Notebook on a minibinder for a transposase IS200 like protein

The target is a transposase IS200 like protein from Calycomorphotria hydatis, and the binder is a 63-residue minibinder.

Target sequence: MYNDPIAYFLTWTTYGTWLSGDGRGWIRDDSSEIQSESLPLQFLSDAMLTEPAFILSKQQRMDIKSAIEERVKYKRWILHAINVRTNHVHVVVSTRETSGKQSMSQLKSWATRRLKQTQQDRQKWWTRGGSARSIFTDSSLESIIHYVLHEQ

Starting binder sequence: MTQEEKVEKKFEKGKEFYELKKKGELSPEEEERYYNVLDDLANMILAMALGGEYVPEDDEDLQ

Predicted complex (target, then binder):
């Protein structure tokens, strides 16, 4: 380990929403390096879910934000930005010695516990895993905070 | 293996499961693996778009 990041940009999505709307369009926009015909995108749009895709209500988005703020405070981490949308969550957080992977796992778990308090008929909440981007400079941190808060 | 090669390999695995699922030929264990492959692929693409790293979910890491 050469440098410890000063923060992580964490993103994860709700169960099944990588299929919502135009899954091929979503992947096409995301796949500038892999948009060739060698990666046919149609099977993601045809995948069948074992329960309905999870779309966060306004109240659930507020509950998740509150739950994440609680966990960050309990861990004595620094929350720089959070944005909870209907189908994904962005968090920018400085952690002490917790990795981006582990910090995302903890935040997802804590959010799930809060959601279960008001919705008991669902088993699958999130896409497994997510994206973690290590942030090494104050300039990058500021840019990513702006993106999370203003360009979603 | 490059990130693009990893994505392509994961995509081919997903295609294999998809064809079996259409025929009703997936066992319950294989069906769970199918959805895990889809999640992995989605996250790999998401990470590429956001300039981050794909983070697989490992149940042992949640303990």
């Amino acid at each position: 380990m050469y440098n410890d990041p000063i923060a992580y940009f964490l993103t994860w999505t709700t169960y099944g929403t990588w299929l919502s709307g135009d899954g091929r369009g979503w992947i096409r926009d995301d796949s500038s390096e892999i948009q060739s015909e060698s990666l046919p995108l149609q099977f993601l749009s045809d995948a069948m879910l074992t329960e309905p895709a999870f779309i966060l209500s306004k109240q659930q988005r507020m509950d998740i934000k509150s739950a994440i703020e609680e966990r960050v405070k309990y861990k004595r981490w620094i929350l720089h930005a959070i944005n909870v949308r209907t189908n994904h969550v962005h968090v920018v957080v400085s952690t002490r010695e917790t990795s981006g992977k582990q910090s995302m796992s903890q935040l997802k778990s804590w959010a799930t516990r809060r959601l279960k308090q008001t919705q008991q008929d669902r088993q699958k909440w999130w896409t497994r895993g997510g994206s973690a981007r290590s942030i090494f400079t104050d300039s990058s941190l500021e840019s990513i905070i702006h993106y999370v808060l203003h360009e979603q | 293996m490059t990130q693009e090669e990893k994505v392509e390999k994961k995509f081919e695995k997903g295609k294999e499961f998809y064809e079996l699922k259409k025929k009703g030929e997936l066992s319950p264990e294989e069906e769970e693996r199918y959805y895990n492959v889809l999640d992995d692929l989605a996250n790999m693409i998401l990470a590429m778009a956001l300039g981050g790293e794909y983070v697989p979910e490992d149940d042992e890491d949640l303990q």

Everything below is computed: a structure prediction model supplies both the structures and the verdicts on each change, and no assay has tested any of them.

1. The first candidate makes the substitution Gly52 to Met in a loop of the binder, and it comes out behind the starting design in the prediction. Gly52 has only marginal contact with the target's Ser131, Ala132 and Arg133. The methionine that replaces it has no reliably predicted position, so no new contact can be credited to it. A likely reason is size: a long side chain is added where the model finds no clear place for it. The starting design remains the current lead.

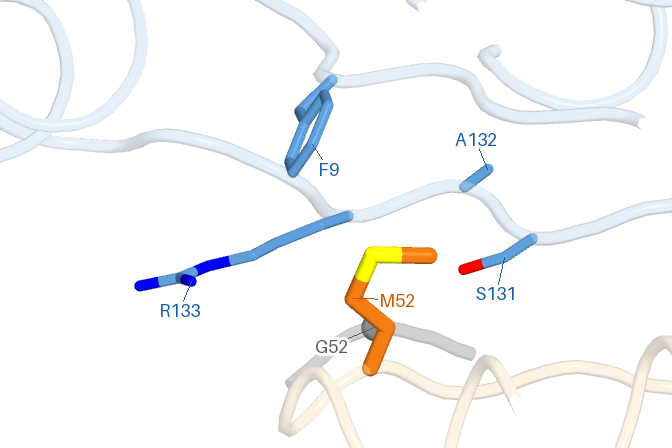
Close-up of Gly52 to Met, with the variant laid onto the earlier design's pose: old side chain gray, new one orange, and target residues Phe9, Ser131, Ala132 and Arg133 blue. Here and below, any dashes link polar atoms that lie close in one sampled model; the discussion ignores those that don't recur across predictions.

2. Next comes Lys21 to Ile, on the binder's first helix, and the substitution is predicted to be neutral. In the lead, Lys21 lies against the target's Met48. Ile21 keeps no lasting contact with the target, and nearby Tyr18 of the binder loses both its hydrogen bond to the target's Asp46 and its packing there. Even so, the prediction hardly moves, which suggests that the Lys21 contact contributes little. The lead does not change.

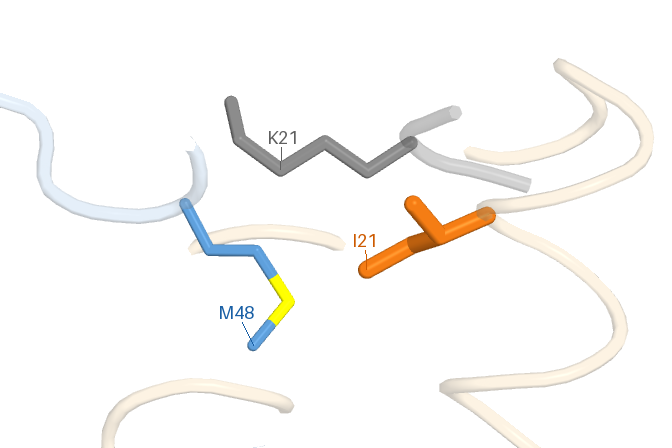
Close-up of Lys21 to Ile, with the target's Met48.

3. The third candidate carries Ala47 to Gln on the binder's second helix, for a predicted loss. Ala47 sits close to the target's Ser131 but makes only slight contact with it. Gln47 is longer and polar, and the model does not settle on a position for it. The small alanine probably suits this spot because it asks for little room. The substitution is dropped.

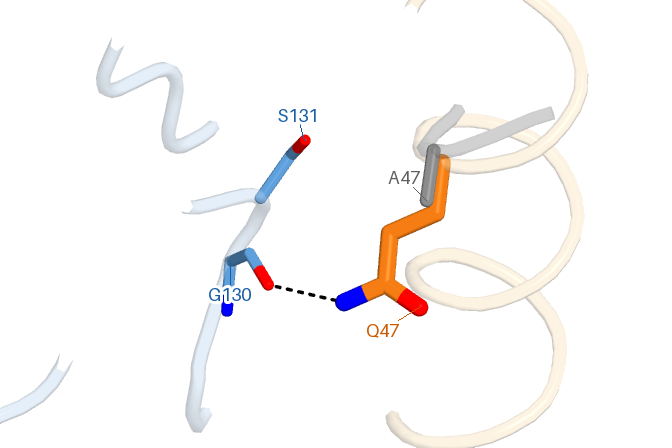
Close-up of Ala47 to Gln, with target residues Gly130 and Ser131.

4. Val7 to Leu, near the start of the first helix, leaves predicted affinity essentially unchanged. Neither the valine nor the leucine holds a lasting contact with the target. The one recorded difference is at a distance, where the binder's Leu38 no longer packs against the target's Trp18. Exchanging one greasy side chain for a slightly larger one would be expected to matter little where neither is engaged. The current lead stays as it was.

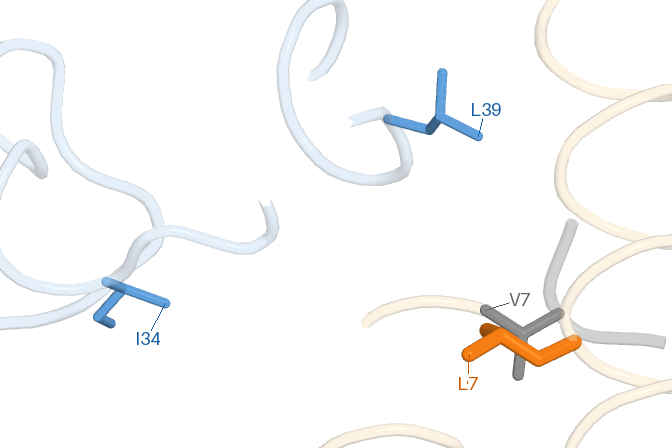
Close-up of Val7 to Leu, with target residues Ile34 and Leu39.

5. With Tyr35 to Glu, on the second helix, predicted affinity increases. Tyr35 packs against the target's Met48, and its side chain hydrogen-bonds to that residue's backbone. Glu35 gives up both contacts. In their place it forms a hydrogen bond with the target's Tyr15 and a salt bridge with Lys124. The likely benefit is charge: an acidic side chain now faces a basic one. This candidate becomes the current lead.

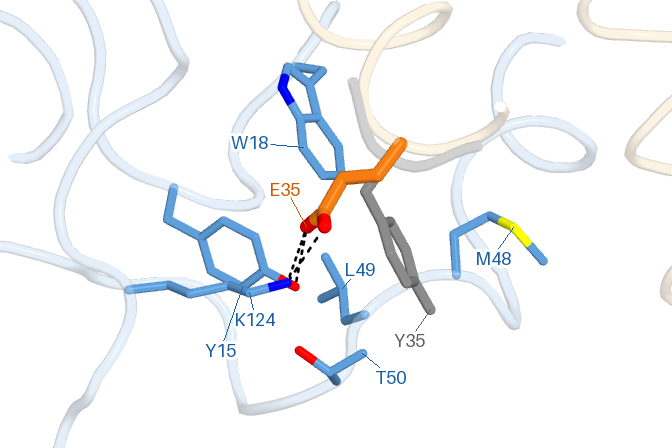
Close-up of Tyr35 to Glu, with target residues Tyr15, Trp18, Met48, Leu49, Thr50 and Lys124.

6. Asn43 to Asp, further along the same helix, is computed to be favorable. The asparagine side chain hydrogen-bonds to the backbone of the target's Arg128 and packs on Gly130. The aspartate side chain bonds instead to Thr127 and to the backbone of Gly129 and Gly130, and packs on both glycines. The gain has costs elsewhere: the binder's Asn36 loses a hydrogen bond to Arg128, while Glu57 loses its salt bridge with Lys108 and a backbone hydrogen bond to Arg128. Ala47, meanwhile, now packs on Ser131. The fuller set of polar contacts at position 43 may outweigh those losses. The substitution is kept, and the lead now holds Glu35 and Asp43.

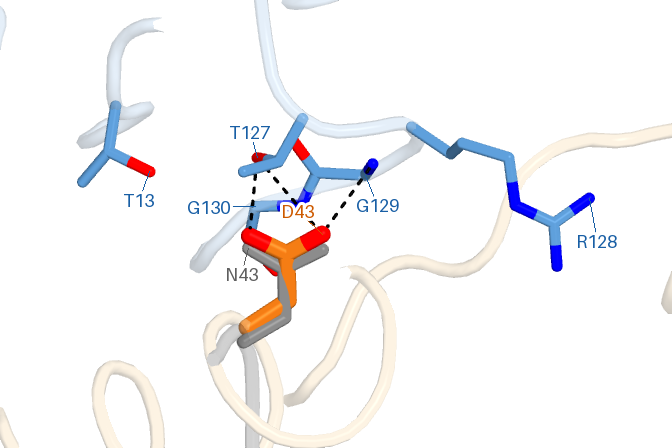
Close-up of Asn43 to Asp, with target residues Thr13, Thr127, Arg128, Gly129 and Gly130.

7. Glu12 to Lys, on the first helix, is predicted to be beneficial. Its own contacts do not say why, since neither side chain has a lasting one with the target. The recorded changes lie elsewhere in the binder: Tyr34 gains a side-chain hydrogen bond to the backbone of Met48, Glu35 packs on Lys124, and Leu41 packs on Pro40, while Leu50 loses its packing on Tyr147. Whether these shifts cause the gain is unclear. Lys12 joins the current lead.

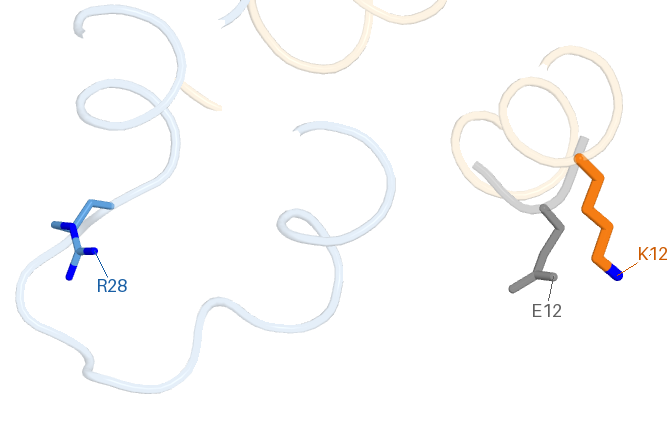
Close-up of Glu12 to Lys, with the target's Arg28.

8. The substitution Phe11 to Tyr makes no real difference in the prediction. Phenylalanine on the first helix packs on the target's Leu39, Pro40 and Phe43, and tyrosine packs on the same three. The aromatic ring is retained, and the added hydroxyl finds no recorded partner, which fits the flat result. The binder's Ile45 also picks up packing on Leu19, without visible benefit. Phe11 stays in the lead.

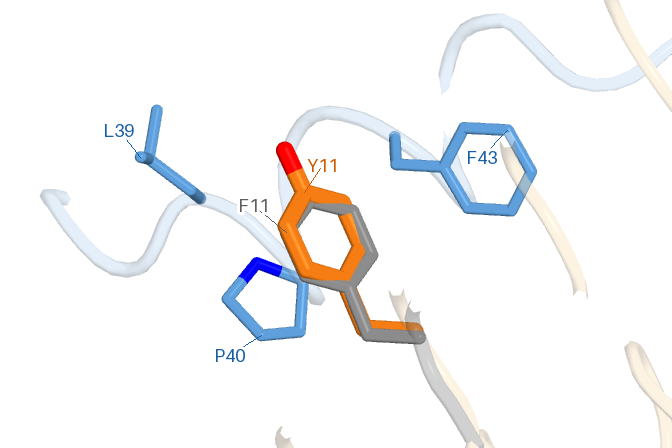
Close-up of Phe11 to Tyr, with target residues Leu39, Pro40 and Phe43.

9. Lys22 to Ala, on the first helix, comes out behind in the prediction. Lys22 makes only faint contact with the target's Met48, and Ala22 makes no lasting contact at all. More changes around it. Tyr18 no longer packs on Met48, Tyr34 loses its hydrogen bond to that residue's backbone, and Leu41 leaves Pro40. In return, Glu35 forms a salt bridge with Lys124 and Ile45 packs on Trp26. The weakened grip on Met48 may account for the loss, though the link is indirect. The lead keeps Lys22.

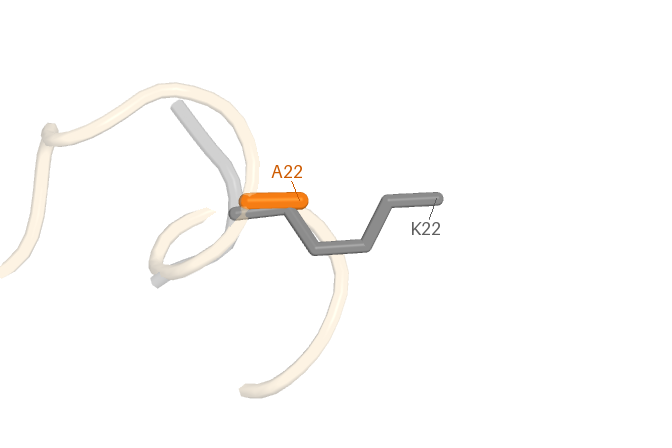
Close-up of Lys22 to Ala, with the old binder laid onto the new pose; no target residue is close enough to be drawn.

10. A larger ring is tried on the second helix with Leu46 to Trp, and predicted affinity decreases. Leu46 packs on the target's Thr11, Thr13, Trp26 and Ser131. Trp46 keeps the first three, loses Ser131 and reaches His88. Ile45 gains packing on Trp26, while Asp39 loses its packing on Arg128. Tryptophan is probably too bulky for a place that leucine already fills well. The substitution is not carried forward.

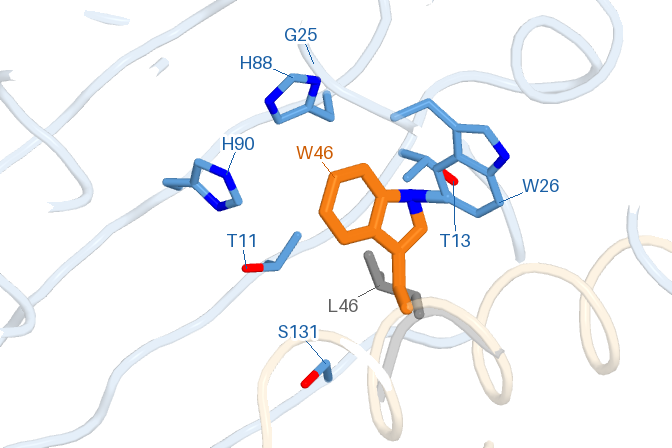
Close-up of Leu46 to Trp, with target residues Thr11, Thr13, Gly25, Trp26, His88, His90 and Ser131.

11. For Tyr18 to His, on the first helix, the model reports a predicted gain. Both side chains pack on the target's Phe43 and Met48, so the direct contacts do not explain it. Around them, Tyr34 now packs on Met48, and Ile45 and Leu46 both pack on Leu19, while Asp39 loses Arg128 and Val55 loses Ala132. Histidine is smaller than tyrosine but still aromatic, which may let its neighbors settle closer. The current lead now includes His18.

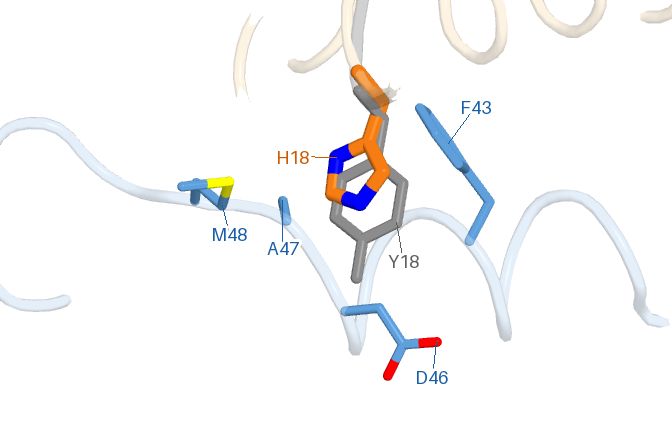
Close-up of Tyr18 to His, with target residues Phe43, Asp46, Ala47 and Met48.

12. Ala42 to Arg, on the second helix, is predicted to be strongly deleterious. Ala42 packs neatly on the target's Trp18. Arg42 is far larger and charged, and the model gives it no dependable position. The likeliest trouble is its bulk, placed where a small side chain had fitted against a tryptophan. Ala42 is retained.

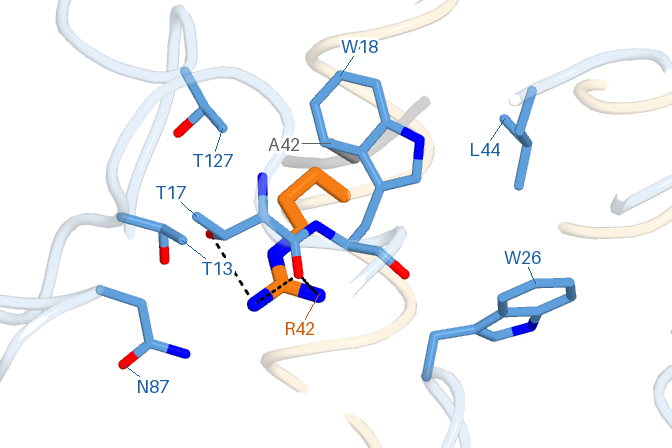
Close-up of Ala42 to Arg, with target residues Thr13, Thr17, Trp18, Trp26, Leu44, Asn87 and Thr127.

13. Position 21 returns with Lys21 to His, and this time there is a large predicted loss. The new histidine still packs on the target's Met48, just as lysine does, so its own contact does not explain the result. Nor does Met48 packing at this position seem decisive, because isoleucine gave it up in an earlier lead at no predicted cost. What does change is nearby: His18 and Tyr34 both lose their contacts with Met48, although Asp39 regains Arg128 and Val55 regains Ala132. The cause stays open, and the lead is unaltered.

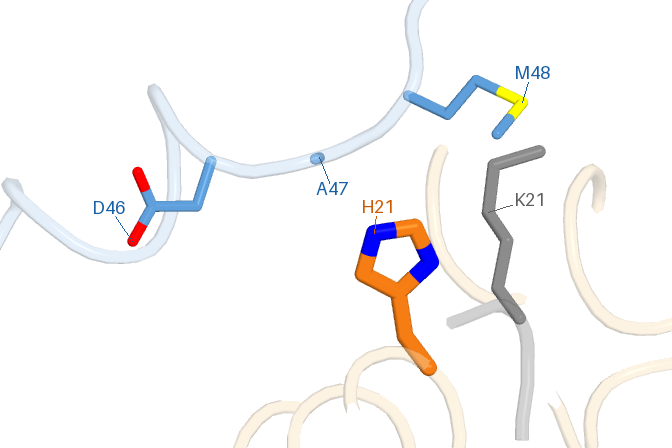
Close-up of Lys21 to His, with target residues Asp46, Ala47 and Met48.

14. Glu35 to Lys reverses the charge at a position already changed once, and it is computed to be highly unfavorable. In the current lead, the Glu35 side chain hydrogen-bonds to the target's Tyr15 and to the backbone of Thr50, and packs on Tyr15, Thr50 and Lys124. Lys35 keeps only the packing on Tyr15. The binder's Glu32 does form a salt bridge with Lys124, but His18 and Lys21 lose their packing on Met48, and Tyr34 loses its hydrogen bond there. A positive side chain near Lys124 would be expected to repel it, consistent with the earlier gain from glutamate. Glu35 stays.

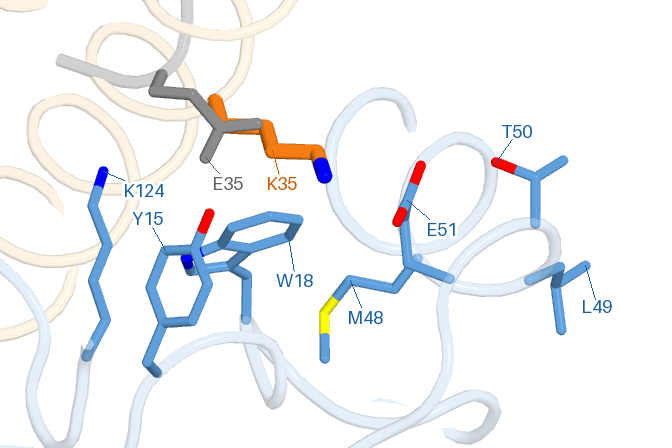
Close-up of Glu35 to Lys, with target residues Tyr15, Trp18, Met48, Leu49, Thr50, Glu51 and Lys124.

15. Ile45 to Glu, on the second helix, brings a predicted loss. Ile45 packs on the target's Leu19 and Leu41, whereas Glu45 has no lasting target contact. The whole binder also shifts its pose: Val7 leaves Pro40, His18 leaves Met48, and the binder's Lys10 comes near Arg128, which has the same charge. A salt bridge from Glu35 to Lys124 does not make up for this. A charged side chain is probably a poor match for a leucine-lined surface. The lead keeps Ile45.

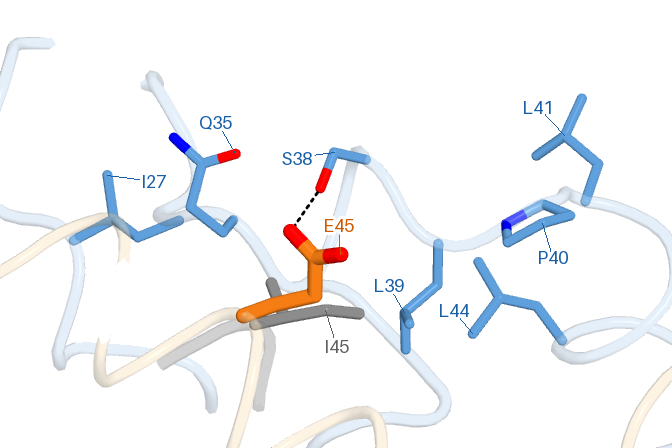
Close-up of Ile45 to Glu, with target residues Ile27, Gln35, Ser38, Leu39, Pro40, Leu41 and Leu44.

16. Pro56 to Glu, in the loop near the binder's end, falls far behind the current lead in the prediction. Pro56 only grazes the target's Arg128 and Gly129. Glu56 gains a hydrogen bond from its backbone to Lys101, and an acid near Arg128 might look suitable on charge alone, so the local contacts do not account for the drop. At the far side, His18 and Tyr34 lose their contacts with Met48. The substitution is set aside.

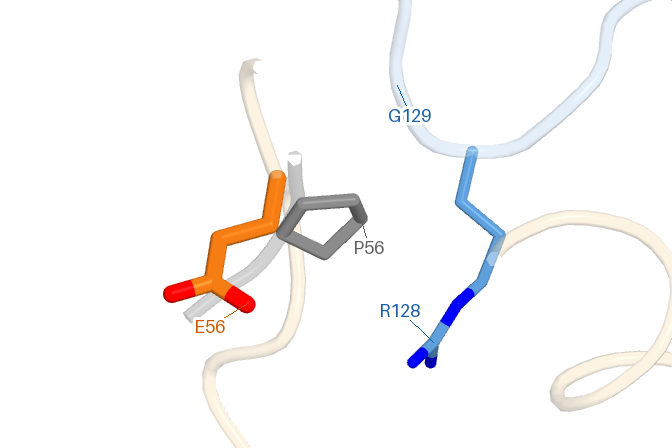
Close-up of Pro56 to Glu, with target residues Arg128 and Gly129.

17. Glu57 to Ala, one residue further on, is predicted to be about neutral. In the current lead, Glu57 has no lasting target contact, its earlier salt bridge with Lys108 having gone when Asp43 came in. Ala57 packs on Arg128, Asp39 does too, and Val55 gains packing on Gly130 and Ser131. These additions bring no clear predicted benefit, and losing an unengaged charge seems to cost little. The lead keeps Glu57.

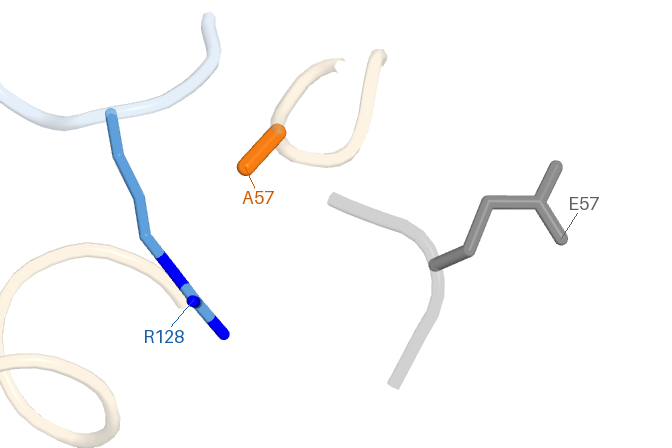
Close-up of Glu57 to Ala, with the old binder laid onto the new pose and the target's Arg128.

The overall best is therefore the lead reached with Tyr18 to His. It differs from the starting design by four substitutions, Glu12 to Lys, Tyr18 to His, Tyr35 to Glu and Asn43 to Asp, and together they give a large predicted improvement.

Final binder sequence: MTQEEKVEKKFKKGKEFHELKKKGELSPEEEERYENVLDDLADMILAMALGGEYVPEDDEDLQ

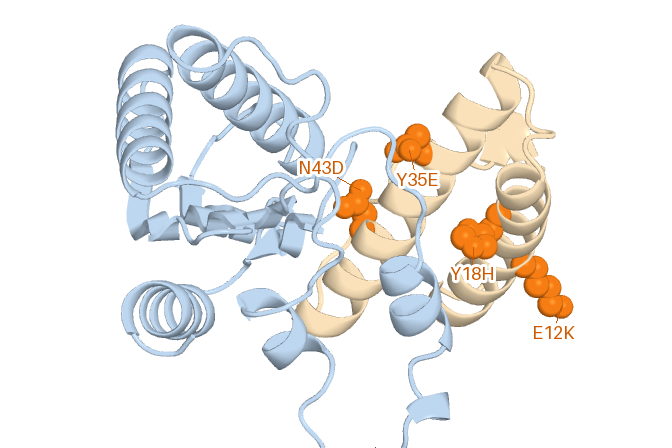
The whole final complex, with the target pale blue, the binder pale orange, and the side chains that differ from the start shown as orange spheres.

What the predictions favor for this target is a second helix that is greasy in the middle and acidic at chosen points. Leu38, Leu46 and Leu50 pack on a surface that includes the target's Trp18, Trp26, Phe43 and Thr11. Of these only position 46 was tested, and there leucine is preferred to tryptophan. Position 45 favors a nonpolar side chain over glutamate. Positions 42 and 47 favor alanine over the larger, polar residues tried. On the first helix, an aromatic residue at position 11 suits Leu39, Pro40 and Phe43, with phenylalanine and tyrosine about equal.

The acidic positions are 35, near Tyr15 and Lys124, and 43, beside Thr127 and the glycines at 129 and 130. Glutamate is favored over both tyrosine and lysine at the first, and aspartate over asparagine at the second. Histidine at 18 and lysine at 12 are also favored, though their contacts do not show why.

The predictions advise against a positive charge at 35, bulk at 42, 47 or 52, and glutamate at 45 or 56. Lysine is the safer choice at 21 and 22, for reasons that remain uncertain. Several of the losing candidates also lose contacts with Met48, so that patch is worth watching, but no substitution isolates its effect.